# Tuning a minibinder against a Pseudomonas metal-binding protein

The target is a metal-binding protein from an unclassified Pseudomonas, possibly a single domain of it.

Target sequence: MDTVFLHPLSDKEMTRLDDLLFKYGSDKAIRTLSELDGFFVALVSSAEFIDPSDWLHVIGGRTQKLKREAEEEAFYALLMRYMNSVANDLFEACDAFEPLFVASPTSMQPLVMVEDWCSGYMRGVRLSGWSGIGAGLSKELAVIATHGLKEHQANVASMSVEQYNASIEAITEAMRSLYRHSLSLRTE

The site combines an acidic helical face (Asp11, Asp18 and Asp19, with Asp37 on another helix) and a short strand running from Phe101 to Ala103. Flanking loops present Glu98, Leu100, Pro105, Thr106, Ser107, Leu111 and Val112.

The starting minibinder has 66 residues: SHLLILKVSLPEAQEGIEQTVQDLIDDLIAEYGDEVDLEKDVIRPRPLARGRRVTIIARWVDKEDA

Here is the predicted structure of the unmutated complex.
Amino acid sequence: MDTVFLHPLSDKEMTRLDDLLFKYGSDKAIRTLSELDGFFVALVSSAEFIDPSDWLHVIGGRTQKLKREAEEEAFYALLMRYMNSVANDLFEACDAFEPLFVASPTSMQPLVMVEDWCSGYMRGVRLSGWSGIGAGLSKELAVIATHGLKEHQANVASMSVEQYNASIEAITEAMRSLYRHSLSLRTE
Amino acid sequence: SHLLILKVSLPEAQEGIEQTVQDLIDDLIAEYGDEVDLEKDVIRPRPLARGRRVTIIARWVDKEDA
Repeated sequence: MDTVFLHPLSDKEMTRLDDLLFKYGSDKAIRTLSELDGFFVALVSSAEFIDPSDWLHVIGGRTQKLKREAEEEAFYALLMRYMNSVANDLFEACDAFEPLFVASPTSMQPLVMVEDWCSGYMRGVRLSGWSGIGAGLSKELAVIATHGLKEHQANVASMSVEQYNASIEAITEAMRSLYRHSLSLRTE
Repeated sequence: SHLLILKVSLPEAQEGIEQTVQDLIDDLIAEYGDEVDLEKDVIRPRPLARGRRVTIIARWVDKEDA
């Protein structure tokens, strides 16, 4: 598979990005790669351009702790490259895009866990102000919100394995539908 | 902390990744255990999946943070 010049982050670069997200963590920051993936998918799916200065504030809630300009610069570069790779992957092949979920470390079901991804996605929705789009695709957004908002945690905990596994596919299809809707708005 | 990455694919059968994660933990302890305080530190694997591909990021963390 020849990746074009928009090389995805290498495994080492992804590991470094994960470390930097953990380092800047706060109760209001994006802390995991899964959350980041969902967050950027939502931002890329927004009909409005969101200035990096606005979403950087959401991610780096503790950026004041970066004492070294080089580390801060590397962190921002990795974030921008990751966002660009998400944008390119969705543009080139939305139907093939797979959310970056947390894999279960055990052999027990469910084999993946979607909550971090959906939480990041919903933070992106809130930041971008997705008011107009939600009216036409409220069920799609609700599927993601069920797993991404803490007010629904009890509902998720009560799901059977079959219900949870069904929502994994439903979340992926909802994300694709919301992205396609955004594209149709831009052609107007 | 030590950060390591291992890429695996989910098996064709739905067997999960439990043994692969445990093997990684064992390998990391064997290779780097002398460089950390095993009384205070534990390996925290973070398996991530994109479709059927799993990437495991593992790091040493304080047991209180694990």

Its second strand pairs with the target's strand, while its first helix lies against the loop that follows. All structures and outcomes here come from computer modelling, not experiment. Each variant carries substitutions in the binder and is compared with the reference, the highest-ranked design up to that point.

## 1. Glycine 16 to histidine, proline 47 to alanine

Gly16, in the first helix, only grazes target Thr106, Ser107 and Leu111. Pro47, in the second strand, makes a backbone hydrogen bond with target Ala103 and rests against it and Pro105.

The variant ranks far higher, and both substitutions enter the reference. His16 finds no lasting partner, while Ala47 keeps the Ala103 contacts. Elsewhere, binder Arg44 gains a salt bridge to target Asp19. Glycine tends to destabilize helices and proline lacks the backbone NH used in strand pairing, so either replacement could help by steadying the structure.

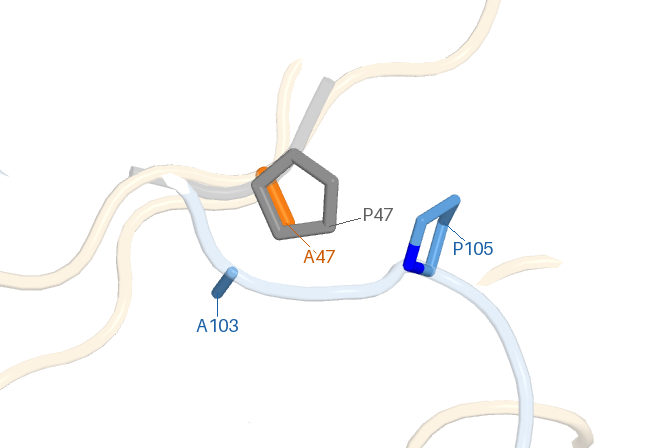
Proline 47 to alanine beside target Ala103 and Pro105, with the old side chain gray, the new one orange and target residues blue. Only one of the repeated predictions is pictured each time, with dashes for its possible hydrogen bonds; the description keeps to bonds found in a majority of the models.

## 2. Alanine 13 to methionine, alanine 49 to lysine

Helical Ala13 brushes target Leu111. Ala49, in the second strand, pairs with the backbone of target Phe101 and touches Val112.

This pair ranks lower and is dropped. Met13 reaches target Ala103 and Leu111, but Lys49 loses Val112, and binder Lys7 loses its salt bridge to target Asp11. A charge may sit poorly in the nonpolar surroundings of position 49, though methionine could share the blame.

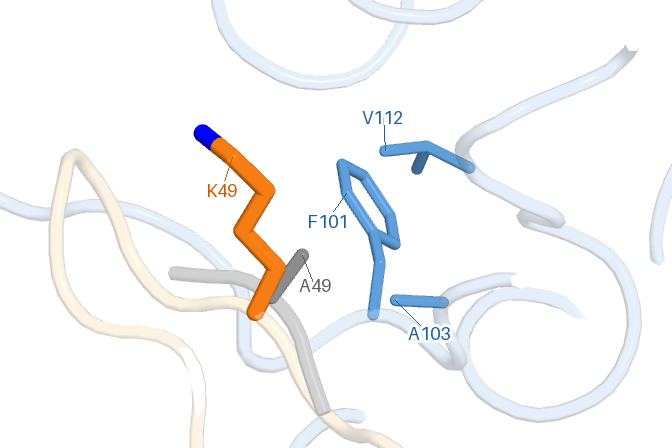
Alanine 49 to lysine, with target Phe101, Ala103 and Val112.

## 3. Proline 45 to valine, leucine 48 to tyrosine

Both positions lie in the second strand. Pro45 has no persistent contact with the target, and Leu48 leans on target Leu100.

Ranking higher, this variant becomes the reference. Val45 just reaches target Pro105. Tyr48 lies against target Leu33, Leu100 and Val102 and hydrogen-bonds to Asp18. Tyrosine plausibly suits a nonpolar patch with an acidic rim, offering a ring to one and a hydroxyl to the other. Removing another strand proline may also contribute.

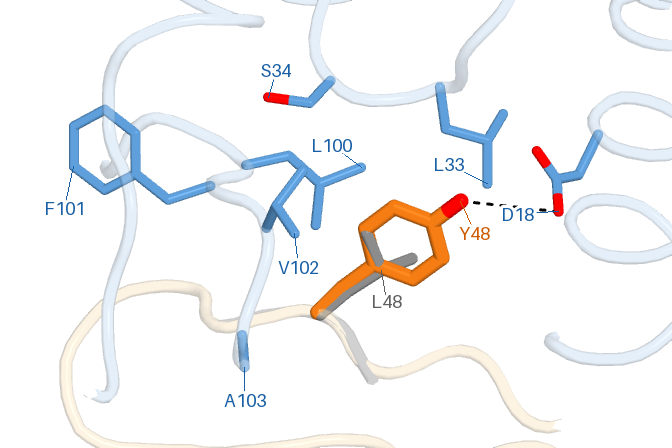
Leucine 48 to tyrosine among target residues including Asp18, Leu33, Leu100 and Val102.

## 4. Isoleucine 17 to valine, arginine 44 to tyrosine

From the first helix, Ile17 covers target Pro105, Thr106, Ser107 and Leu111. Arg44, in the second strand, forms a salt bridge with target Asp19.

The result ranks far lower, so the reference stands. Val17 retains only Pro105 and Thr106, and Tyr44 trades the salt bridge for contact with target Phe22. Reduced coverage of the loop and the lost charge pair are both plausible costs.

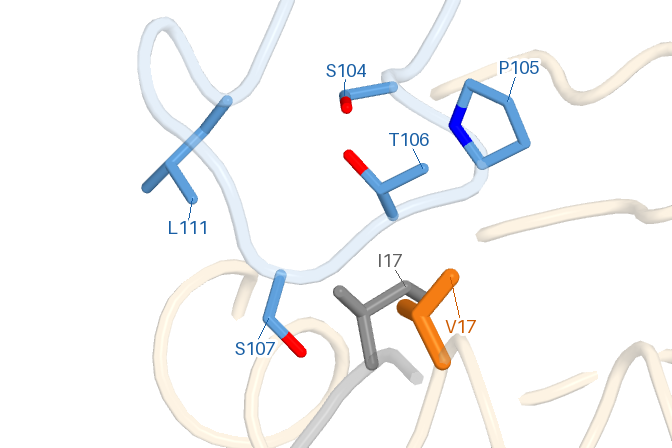
Isoleucine 17 to valine against target Pro105, Thr106, Ser107 and Leu111.

## 5. Alanine 49 to leucine, glycine 51 to histidine

Ala49 contacts target Phe101 and Val112. Gly51, in the loop after the second strand, skims target Glu98 and Pro99.

These substitutions rank lower and are set aside. Leu49 keeps the backbone bond but loses Val112, while His51 touches Glu98 and bonds to it through its own backbone. Leucine's shape may fit poorly, or the loop may need glycine's flexibility.

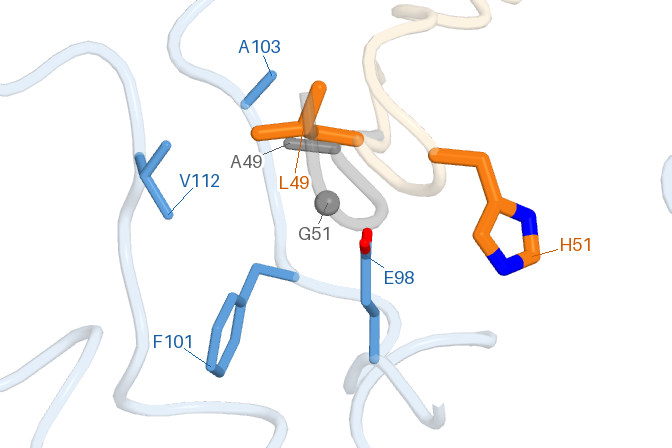
Alanine 49 to leucine and glycine 51 to histidine, with target Glu98, Phe101, Ala103 and Val112.

## 6. Valine 21 to glutamate, alanine 47 to valine

Val21, in the first helix, rests on target Pro105. Ala47 pairs with and touches target Ala103.

The variant falls far below the reference. Glu21 largely withdraws from Pro105, and although Val47 keeps the Ala103 contacts, binder Glu18 loses a hydrogen bond to target Ser107. A carboxylate is probably a poor partner for proline's ring, and valine's extra bulk may nudge the helix away from the loop.

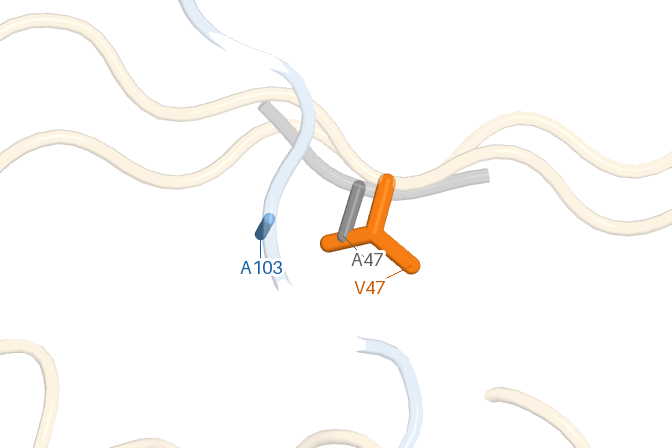
Alanine 47 to valine next to target Ala103.

## 7. Isoleucine 17 to lysine, alanine 47 to serine

Ile17 spans the target loop from Pro105 to Leu111, and Ala47 sits against target Ala103.

A far lower rank rules this pair out. Lys17 hydrogen-bonds to the backbone of target Ser104 but gives up all of isoleucine's packing. Ser47 keeps alanine's contacts. The likely cost is polar chemistry in a nonpolar junction, at either position or both.

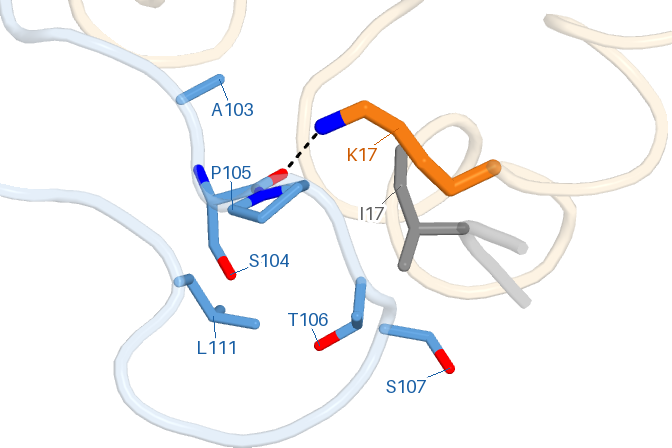
Isoleucine 17 to lysine, with target Ala103, Ser104 to Ser107, and Leu111.

## 8. Arginine 50 to tyrosine, glycine 51 to threonine

Arg50, ending the second strand, forms a salt bridge with target Asp37, hydrogen-bonds to Tyr82 and the Glu98 backbone, and lies along Glu98 and Leu100. Gly51 lightly touches target Glu98 and Pro99.

This variant ranks far lower and is discarded. Tyr50 keeps only Leu100, and Thr51 merely brushes Glu98. Losing the whole polar network probably matters, although a branched residue could also strain the loop.

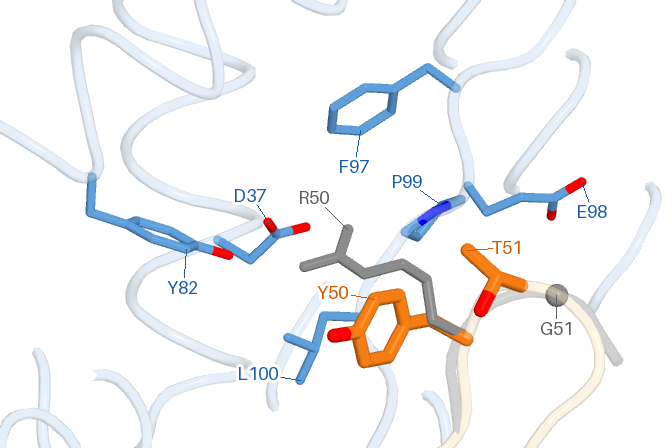
Arginine 50 to tyrosine and glycine 51 to threonine, with target Asp37, Tyr82 and Phe97 to Leu100.

## 9. Leucine 10 to alanine, tyrosine 48 to serine

Leu10, in the first helix, grazes target Leu111 and Val112. Tyr48 links target Asp18 with Leu33, Leu100 and Val102.

The reference stays, as the variant ranks far lower. Ala10 no longer holds a contact, and Ser48 reaches only Leu100. Serine has a hydroxyl but lacks the length to deliver it to Asp18 and the ring to cover the patch. That seems the larger loss, though it is not tested alone.

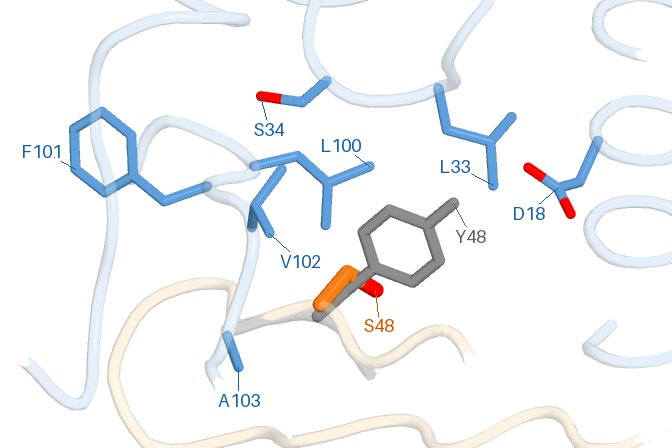
Tyrosine 48 to serine among target residues including Asp18, Leu33, Leu100 and Val102.

## 10. Alanine 49 to phenylalanine, arginine 59 to tyrosine

Ala49 bonds to the backbone of target Phe101 and touches Val112. Arg59, in the third strand, contacts target Thr15 and forms a salt bridge with Asp19.

The rank is about the same, and neither substitution is kept. Phe49 retains alanine's contacts and adds packing with Phe101. Tyr59 stays against Thr15 and hydrogen-bonds to Asp19. Both positions seem to accept a ring, unless a gain at one masks a loss at the other.

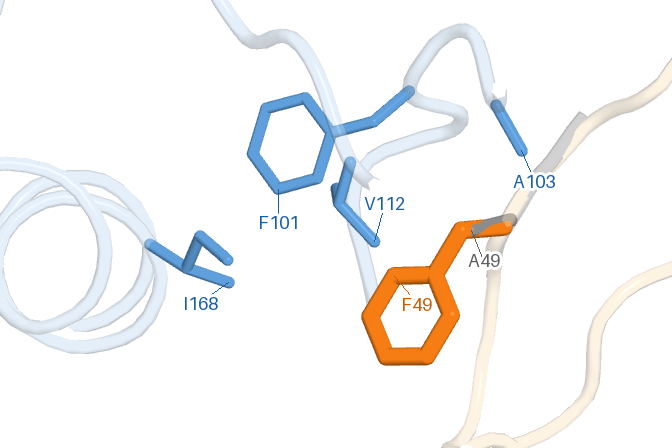
Alanine 49 to phenylalanine, with target Phe101, Ala103, Val112 and Ile168.

## 11. Aspartate 41 to tyrosine, alanine 49 to valine

Asp41, in the second strand, has no regular target partner. Ala49 meets target Phe101 and Val112.

This variant ranks about level with the reference, which remains in place. Tyr41 also stays clear of the target. Val49 keeps the backbone bond and nestles among target Phe101, Ala103 and Val112, so added nonpolar contact here brings no evident benefit.

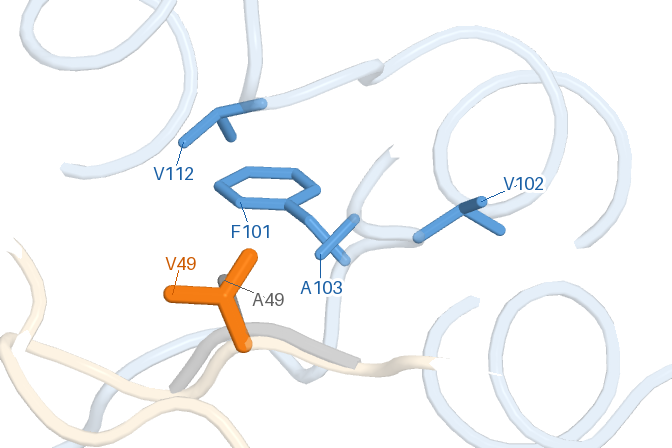
Alanine 49 to valine beside target Phe101, Val102, Ala103 and Val112.

## 12. Leucine 3 to threonine, alanine 49 to arginine

Leu3, in the first strand, makes glancing contact with target Thr15. Ala49 again starts against target Phe101 and Val112.

The pair ranks far lower and is not retained. Thr3 loses touch with the target, while Arg49 preserves alanine's contacts. Binder Arg44 loses its salt bridge to target Asp19. The contacts at the substituted positions hardly explain so large a drop, but as with lysine, charge at 49 may be unwelcome.

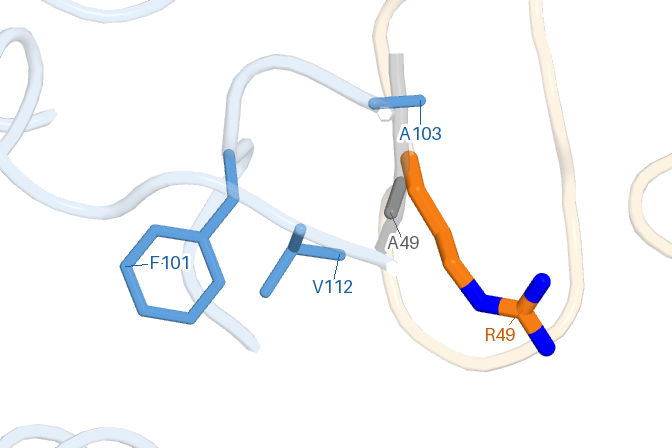
Alanine 49 to arginine, with target Phe101, Ala103 and Val112.

## 13. Alanine 13 to phenylalanine, arginine 59 to tyrosine

Ala13 lightly touches target Leu111, and Arg59 engages target Thr15 and Asp19.

The ranking hardly moves, leaving the reference unchanged. Phe13 rests on target Ser104, and Tyr59 again touches Thr15 and hydrogen-bonds to Asp19. A second neutral result with Tyr59 suggests that a hydrogen bond can stand in for this salt bridge.

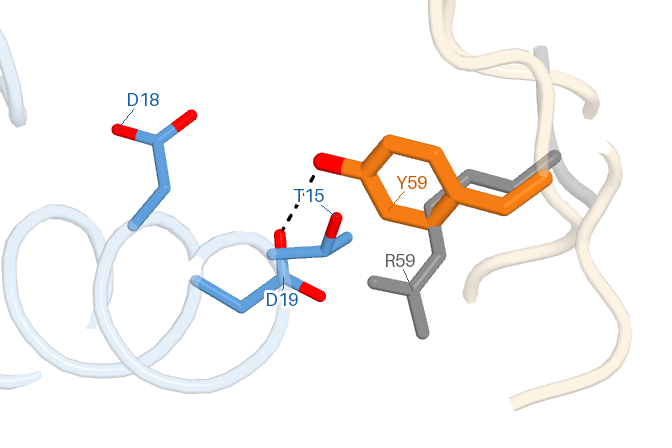
Arginine 59 to tyrosine facing target Thr15, Asp18 and Asp19.

## 14. Threonine 20 to isoleucine, arginine 59 to lysine

Thr20, in the first helix, makes no consistent contact with the target. Arg59 touches target Thr15 and pairs with Asp19.

This variant ranks higher and takes over as the reference. Ile20 remains off the interface, and Lys59 keeps the salt bridge but leaves Thr15. Target Leu111 gains binder Leu10 and Ala13 as neighbors while losing Ile17. The contacts give no clear reason for the improvement, though isoleucine might steady the helix.

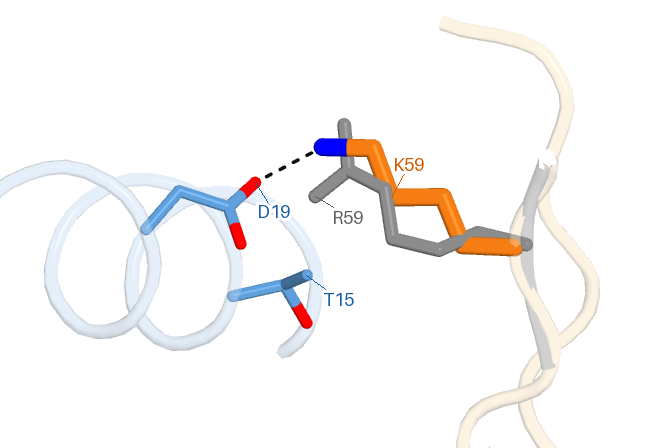
Arginine 59 to lysine near target Thr15 and Asp19.

## 15. Glutamate 18 to arginine, arginine 50 to histidine

Binder Glu18, in the first helix, lies against target Thr106 and Ser107, hydrogen-bonding to Ser107's side chain and backbone. Arg50 engages target Asp37, Tyr82, Glu98 and Leu100.

With about the same rank, the variant does not displace the reference. Arg18 keeps Thr106 and a hydrogen bond to Ser107. His50 loses Asp37 and Tyr82 but retains the Glu98 backbone bond and its packing with Glu98 and Leu100. Tyr50 lacked those Glu98 contacts, so they may matter more than the salt bridge, though the accompanying substitutions blur the comparison.

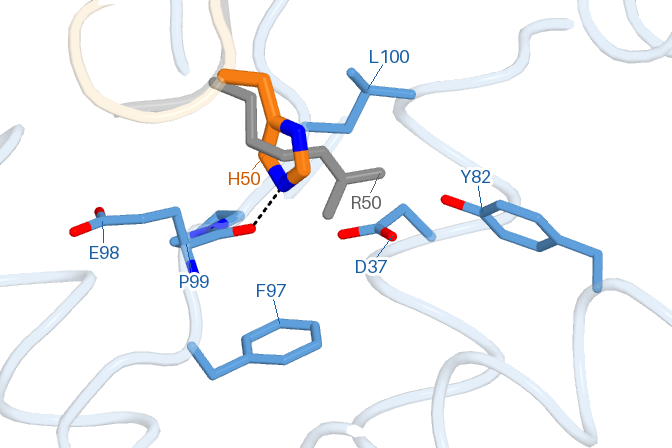
Arginine 50 to histidine, with target Asp37, Tyr82 and Phe97 to Leu100.

## 16. Alanine 47 to leucine, valine 54 to serine

Ala47 pairs with target Ala103, which Val54 just reaches from the third strand.

These substitutions rank far lower and are left behind. Leu47 keeps the Ala103 contacts, and Ser54 loses its own. As with Val47, binder Glu18 loses a hydrogen bond to target Ser107, again suggesting that bulk at 47 displaces the helix. Serine may also weaken the binder's sheet.

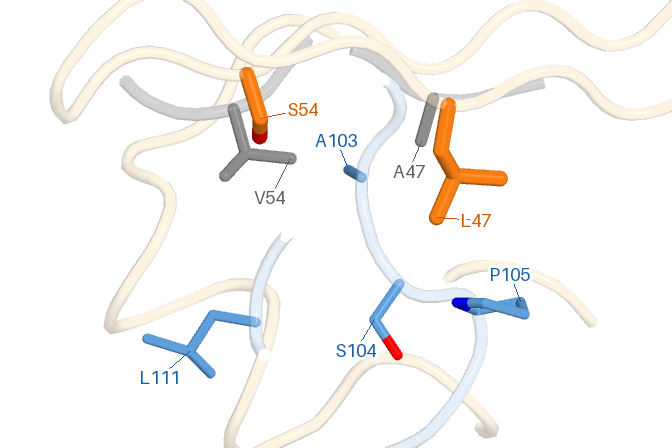
Alanine 47 to leucine and valine 54 to serine, with target Ala103, Ser104, Pro105 and Leu111.

## The final design

The best design is variant 14, carrying His16, Ile20, Val45, Ala47, Tyr48 and Lys59. It ranks far higher than the start, and its interface is predicted with confidence.

Final sequence: SHLLILKVSLPEAQEHIEQIVQDLIDDLIAEYGDEVDLEKDVIRVRAYARGRRVTIIAKWVDKEDA

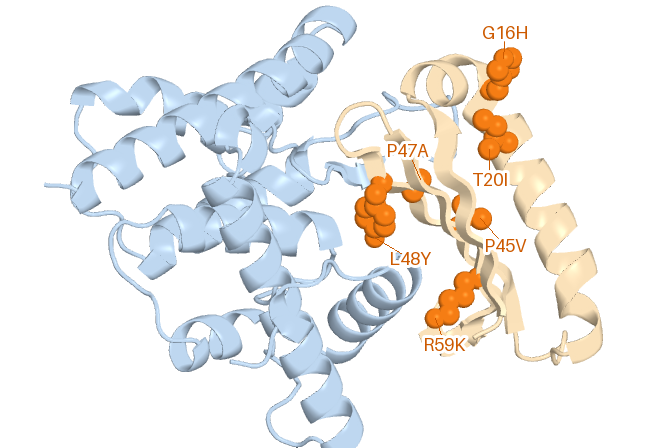
The final complex, with the target pale blue, the binder pale orange and side chains that differ from the start as orange spheres.

## What this target wants from a binder

Because substitutions come in pairs, advice on any single position is an inference. The predictions favor a proline-free binder strand whose residues 47 and 49 pair with the backbone of target Ala103 and Phe101. Alanine is preferred at 47, where larger or polar replacements appear only in far lower-ranked variants. Position 48 favors tyrosine, covering target Leu33, Leu100 and Val102 while reaching Asp18. At 49, alanine suffices and valine or phenylalanine seems tolerated, but lysine, arginine and perhaps leucine are best avoided. Position 50 appears to need a hydrogen-bond donor that reaches the target's Glu98 backbone, followed by glycine at 51.

On the binder's helix, the predictions favor nonpolar Ile17 and Val21 against target Pro105, with a long polar residue at 18 bonding to target Ser107. Shortening Ile17 or placing a charge at 17 or 21 looks costly.

Finally, the target's acidic face is met by binder Lys7 at Asp11, Arg46 at Asp18, and Arg44 and Lys59 at Asp19. Tyrosine seems acceptable at 59, but the predictions favor keeping the Arg44 salt bridge.